Mutating a minibinder against a 3-hydroxylacyl-ACP dehydratase

The starting design is a 74-residue minibinder with an N-terminal loop and a helical body. Its target is a 3-hydroxylacyl-ACP dehydratase from Myxococcia.

Target: MTDFPPISVLVPHQEPMVLLDRVLVWTPGRVECAFVVRNGERFVEDGLLAAPLTLEHMAQAVATCVGYEAYLDGRGMRVGMIVAIRKFSAFGSAKAVGDELIVRADRDRGNDVLSHFHCEVRDASELFTSATLTLLHSEGLVQKMSSPD

Starting design: LFFLALDLKELLSKNMSDSDKKGFLRLYEFYVKEMMKSFDMSEEEAKEVMEEFNEKADAGDEEKVLKIFKLLMK

Folding the sequences together gives this model.
Amino acid sequence: MTDFPPISVLVPHQEPMVLLDRVLVWTPGRVECAFVVRNGERFVEDGLLAAPLTLEHMAQAVATCVGYEAYLDGRGMRVGMIVAIRKFSAFGSAKAVGDELIVRADRDRGNDVLSHFHCEVRDASELFTSATLTLLHSEGLVQKMSSPD
Amino acid sequence: LFFLALDLKELLSKNMSDSDKKGFLRLYEFYVKEMMKSFDMSEEEAKEVMEEFNEKADAGDEEKVLKIFKLLMK
Repeated sequence: MTDFPPISVLVPHQEPMVLLDRVLVWTPGRVECAFVVRNGERFVEDGLLAAPLTLEHMAQAVATCVGYEAYLDGRGMRVGMIVAIRKFSAFGSAKAVGDELIVRADRDRGNDVLSHFHCEVRDASELFTSATLTLLHSEGLVQKMSSPD
Repeated sequence: LFFLALDLKELLSKNMSDSDKKGFLRLYEFYVKEMMKSFDMSEEEAKEVMEEFNEKADAGDEEKVLKIFKLLMK
């Protein structure tokens, strides 16, 4: 069982924008993260997190996936952008404060410039939302040499 | 810097519930504002950039996507 660093050091987002609580599983190109829906969070309104807002959780899972890869390689935090969203599906309208959800991101295909991730948010075993997100990588801003200084 | 470039035209053209449309619009507007602040651009410019990213990424035009990104990072 791997002890993962806090998501806040794996993604470029600043508090309070980090919405994921912890990494559960990581392998190259795959991540699962947990979060609990809480009052006072940016996208929670009237005690509810509406289904389309989980696109942000999916995006942060993608960032976490590539951020942990960079972390393990001794590279600086990657700069990137989600430049396309495809096939968004919702199987419910919202989740309530107190619900614990799992977001999963799996790299479907890609290269050093663009990567495509299949993303799912689940309540226990039940699918809540899914989408395919396209990540633009930026190697030029955060690439570190492998040699020590 | 990590942004979500949303394409309202493609997503809102689907048969979405009113609740889903409202949720997506909240996220879209948030990232339009973040683009405006991060790159010191107008709302119209931010929306155009987000749409162009989506269009070129969907077409698989890696060269154009990188060109847009490099212009933003000037």

The binder's opening loop forms backbone hydrogen bonds with target G80 and I82, while its F2 lies among target P12, A63, I82 and L135. Helix 2 covers target F43 and P52, helix 3 crosses V83, and helix 4 reaches L136. All structures and binding changes here are computed, not measured in the lab. Mutations always refer to the binder, and each candidate is compared with the parent, the best design so far.

1. Q: What does L1G+F53L+D58L do? A: The modelled interaction gets stronger, and this becomes the parent. In helix 3, L58 gives up a salt bridge to target R86 but lies against both A84 and R86, while binder L53 keeps the contacts with target M81 and V83. G1 loses the backbone bond to target G80. Nonpolar contact may suit position 58 better than charge, though no mutation is isolated.

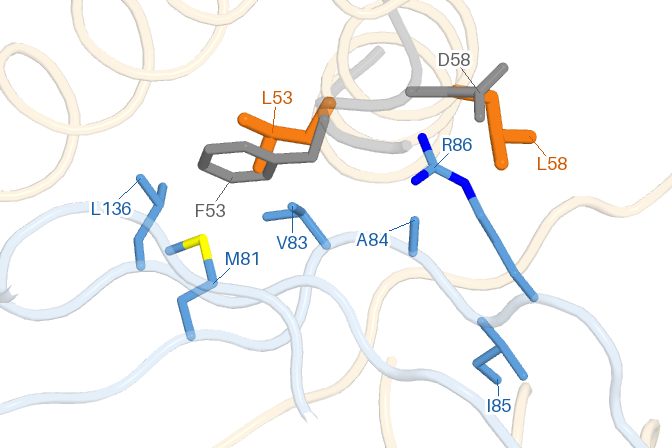
D58L and F53L near target M81, V83, A84 and R86, with old side chains gray, new ones orange and target residues blue. Only one of the repeated predictions is pictured each time, with dashes for its possible hydrogen bonds; the description keeps to bonds found in a majority of the models.

2. Q: How does F2Q+V65F+F69L fare? A: The modelled interaction gets much weaker. Q2 hydrogen-bonds to target H13 but abandons the largely nonpolar pocket. In helix 4, F65 loses target L136, and L69 loses M81 and S138. The binder shifts and its A5 no longer bonds to target I82, suggesting that the loop's anchoring suffers.

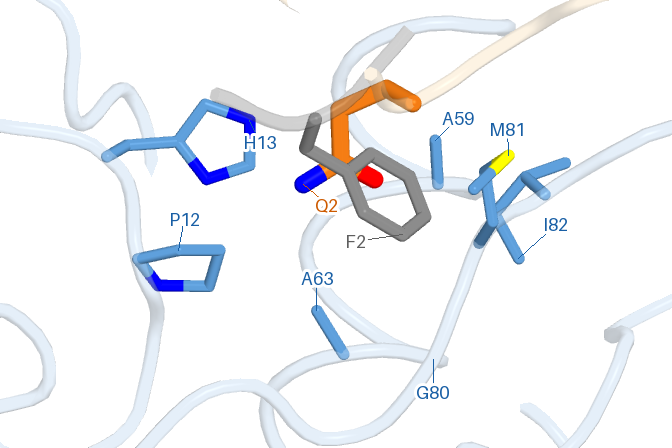
F2Q near target P12, H13, A63 and I82.

3. Q: What about F2L+G23R+A57R+E62V? A: This is predicted to be severely damaging. The binder cannot be placed reliably, so there are no new contacts to read. Arginines replace tiny residues beside target P52 and V83, which could cause crowding.

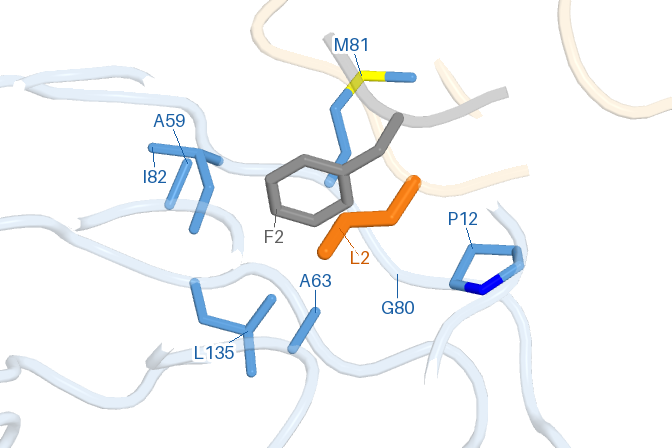
F2L near target P12, A63, I82 and L135.

4. Q: What follows from L4D+F30S+L53R+E62Q? A: The modelled interaction weakens drastically, leaving the binding position uncertain. Charges replace leucines that touched target I82, I85, M81 and V83, and serine removes the ring that met M17, R42 and F43. Lost hydrophobic contact is a plausible cause.

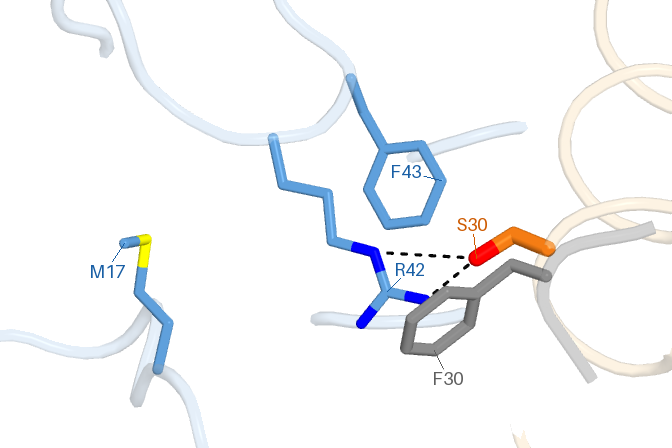
F30S near target M17, R42 and F43.

5. Q: How does F2L+L58Y+M73L compare? A: It is predicted to be tolerated, and the parent stays. L2 only grazes target I82, Y58 keeps R86 but loses A84, and L73 in helix 4 moves from V79 to S138 and L141. The contacts do not explain why losing so much at position 2 costs so little.

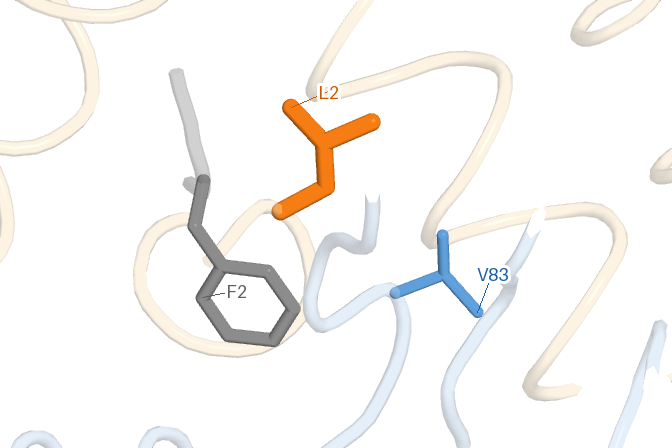
F2L near target V83, with the old binder laid onto the new pose.

6. Q: What happens with A57I+F69M? A: The modelled interaction holds about level, so neither mutation is kept. I57 trades target V83 and a backbone bond to R86 for I82, A84 and T134, while M69 touches I82 and S138. The binder shifts, apparently finding a comparable fit.

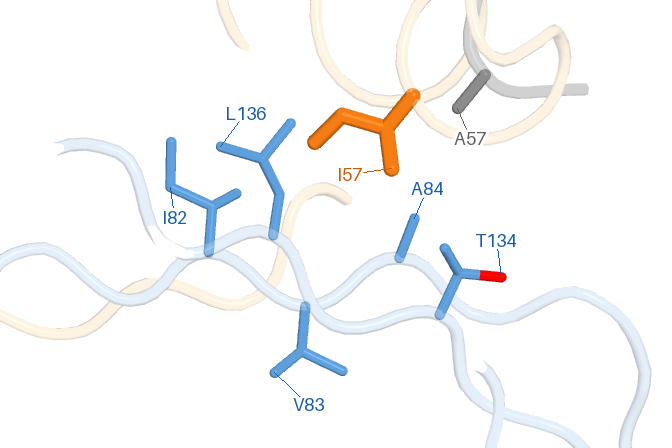
A57I near target I82, V83, A84 and T134.

7. Q: And L4I+K22N+L53I+F69Y? A: These are predicted to be advantageous, and all carry forward. Y69 keeps the old ring's contacts and adds target V79 and M145. I4 exchanges target I85 for A59, I53 retains V83, and N22 in helix 2 drops a salt bridge to E45. The tyrosine's longer reach may help, but the gain belongs to the set.

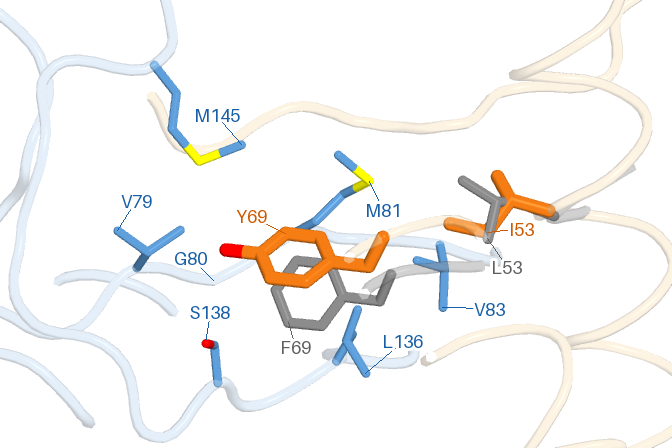
F69Y and L53I near target V79, M81, V83, L136 and M145.

8. Q: What does M16Y+N54S bring? A: The modelled interaction gets much stronger, making this the parent. In the loop before helix 2, M16 had no lasting target contact; Y16 rests against target F88 and hydrogen-bonds to its backbone. S54 preserves the bond to the backbone of target V83. Tyrosine offers both a ring and a hydroxyl, so it is the likelier contributor, though it is never tested alone.

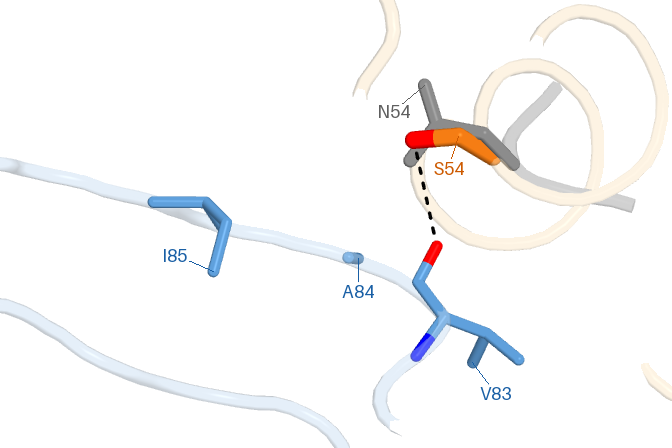
N54S near target V83, A84 and I85.

9. Q: Where does R26Y+A57F+L58Q+K70W lead? A: To a weaker modelled interaction. Y26 in helix 2 replaces the salt bridge to target E45 with a hydrogen bond, Q58 leaves A84 and R86, and S54 loses its bond to V83. These losses seem to outweigh the new contacts of F57 with target T134 and of W70 with L141 and M145.

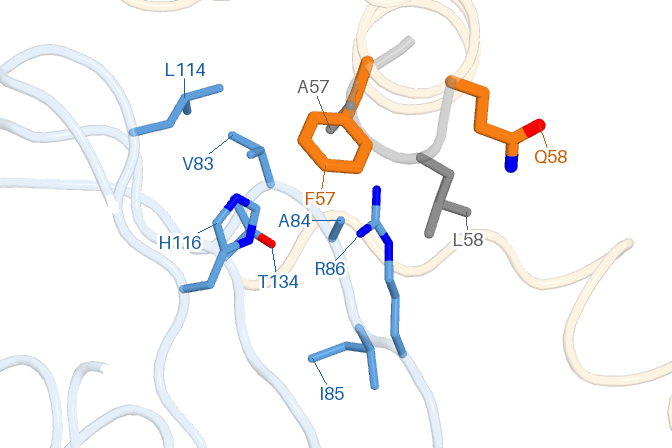
A57F and L58Q near target V83, A84, R86 and T134.

10. Q: What is the effect of I4T+F30M? A: The pair is predicted to be damaging. The smaller, more polar T4 keeps target I82 but loses A59 and I85, and M30 loses M17. Binder R26 and L58 also lose hydrogen bonds. Both mutated sites probably benefit from fuller nonpolar coverage.

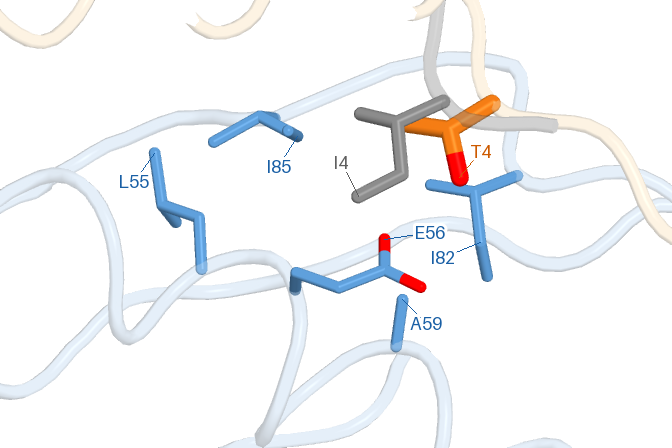
I4T near target A59, I82 and I85.

11. Q: How about G1T+E62S+V65L+Y69L? A: The modelled interaction gets weaker. S62 in helix 4 loses the hydrogen bond to target N111, and L69 swaps S138 for L141. T1 merely brushes the target, and L65 keeps the same partners. Binder S54 also loses its bond to target V83, so the cost may be spread out.

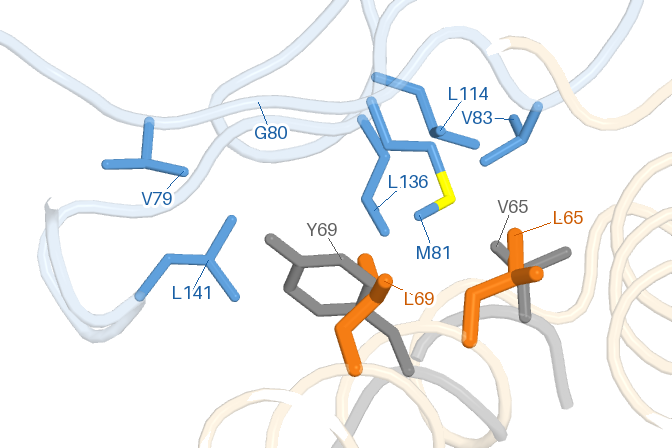
Y69L and V65L near target M81, V83, L136 and L141.

12. Q: What comes of L27M+E62D+L66Y? A: They are predicted to be tolerated, but are not retained. M27 keeps target F43, L53 and L55 and adds E56, while Y66 reaches V113. The shorter D62 loses the bond to target N111, which therefore looks dispensable here.

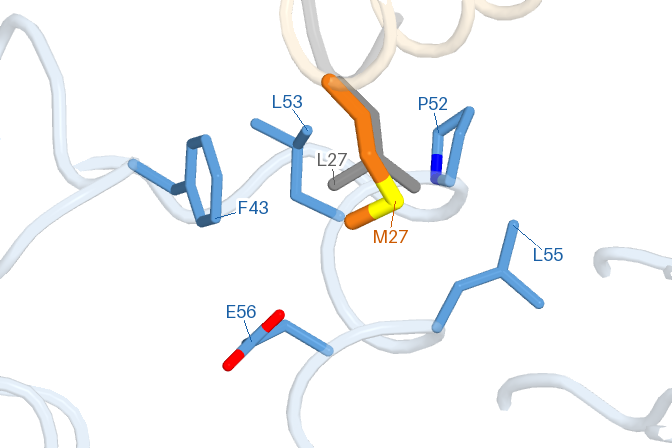
L27M near target F43, L53, L55 and E56.

13. Q: What does F2M+R26K+F30Y change? A: Little in the modelled interaction, and the parent stands. M2 still meets target A63, I82 and L135, as befits a flexible nonpolar chain. K26 keeps the salt bridge to target E45 but loses the bond to F43, while Y30 gains a hydrogen bond to R42.

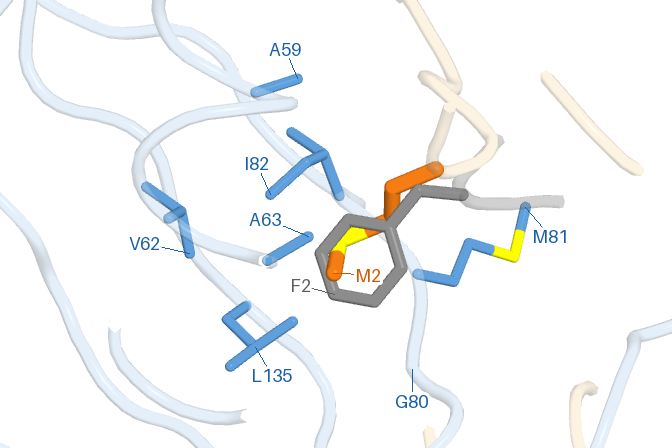
F2M near target A63, G80, I82 and L135.

14. Q: And R26K+F30Y alone? A: This is also predicted to be tolerated, leaving the parent in place. K26 again pairs with target E45, and Y30 bonds to R42 while losing M17. The similar result with and without F2M suggests that methionine can stand in at position 2.

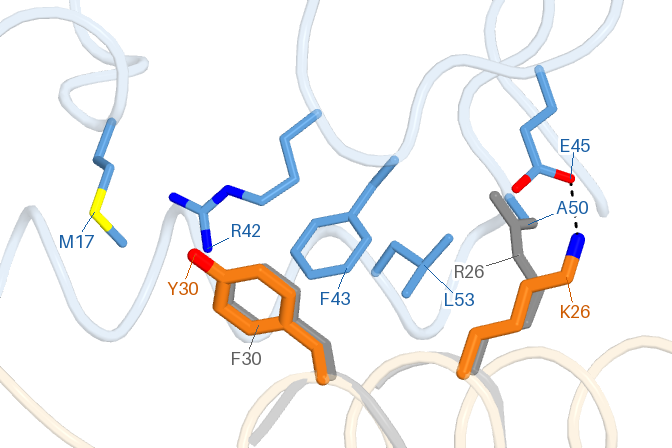
F30Y and R26K near target M17, R42, F43 and E45.

15. Q: How does R26K+S38E perform? A: The modelled interaction is essentially unchanged, and neither mutation carries forward. Position 38 in helix 2 makes no lasting target contact with either residue. K26 keeps only the salt bridge to target E45, so positive charge may be the main need there.

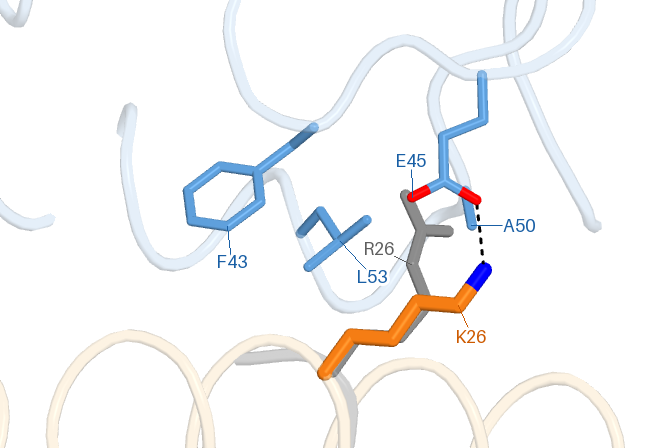
R26K near target F43, E45 and L53.

16. Q: What results from F3L+R26G+I53E+Y69K? A: The set is predicted to be highly damaging, and no dependable binding position emerges. G26 removes the partner of target E45, and L3 removes a ring beside M81. E53 and K69 put charges where the parent touches target M81, V83 and L136, probably a poor match for those nonpolar residues.

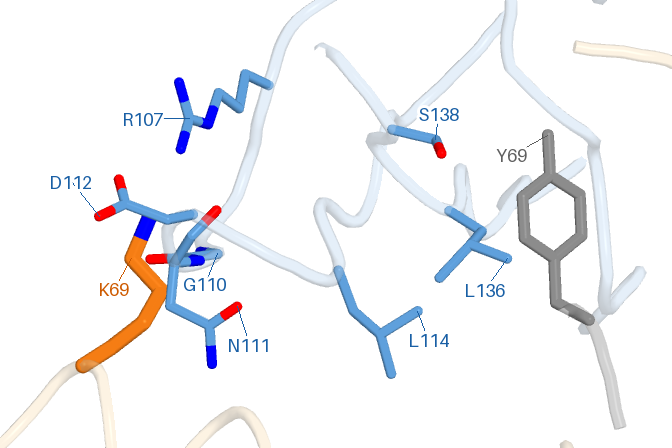
Y69K near target L114, L136 and S138, with the variant laid onto the earlier design's pose.

17. Q: What about D20A+R26W+S54V+Y69L? A: The modelled interaction becomes far weaker. W26 cannot form the salt bridge to target E45, and V54 loses the hydrogen bond to V83. A20 hardly reaches target P52, L69 loses S138, and binder L58 parts from A84 and R86. Nonpolar replacements seem unable to make up for these polar links.

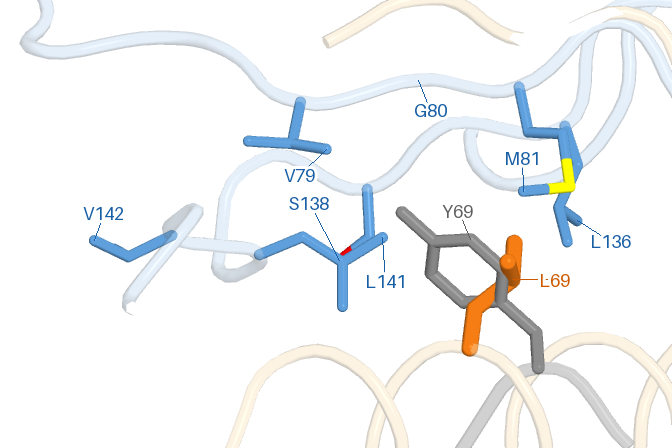
Y69L near target M81, L136 and S138.

18. Q: What does F30Y+S38E do? A: It is predicted to be tolerated, with no change of parent. Y30 keeps phenylalanine's contacts with target M17, R42 and F43, and E38 stays clear of the target. Either ring appears to serve.

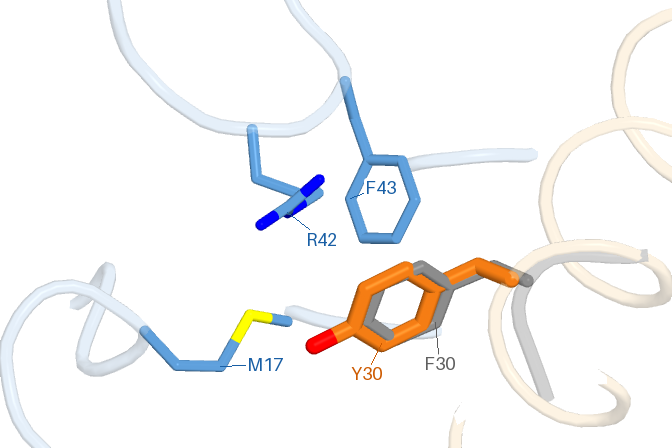
F30Y near target M17, R42 and F43.

The best design is candidate 8, with a confidently modelled interface and a predicted interaction far stronger than the start's. It carries L1G+L4I+M16Y+K22N+F53I+N54S+D58L+F69Y.

Final design: GFFIALDLKELLSKNYSDSDKNGFLRLYEFYVKEMMKSFDMSEEEAKEVMEEISEKALAGDEEKVLKIYKLLMK

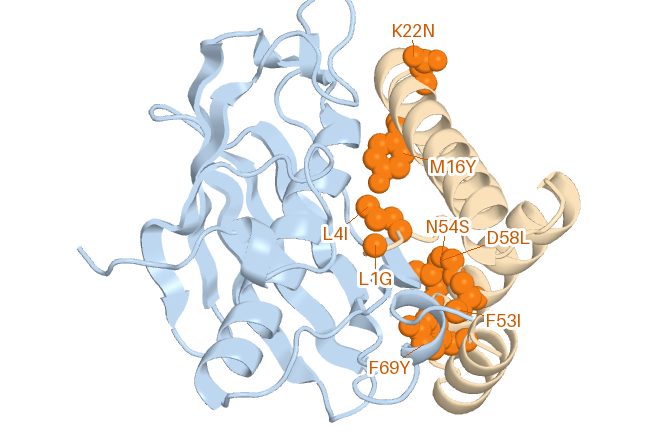
The final complex, with the target pale blue, the binder pale orange and side chains that differ from the start as orange spheres.

What does this target want? The predictions favor a binder loop whose backbone pairs with target I82 at positions 3 and 5, with nonpolar side chains at binder positions 2 and 4. They favor tyrosine at 16 against target F88, and in helix 2, arginine or lysine at 26 for target E45, leucine or methionine at 27, and an aromatic ring at 30 by target F43. Along the target strand from M81 to R86, they favor a hydrophobic residue at binder 53, a small hydrogen-bonding one at 54 and leucine at 58, with tyrosine at 69 covering target M81 and L136.

The predictions disfavor sets that put polar residues at binder 2 or 4, charges at 53 or 69, or leucine at 69, and those that remove the charge at 26 or the ring at 30. Because mutations come in groups, these preferences remain inferences about computed binding.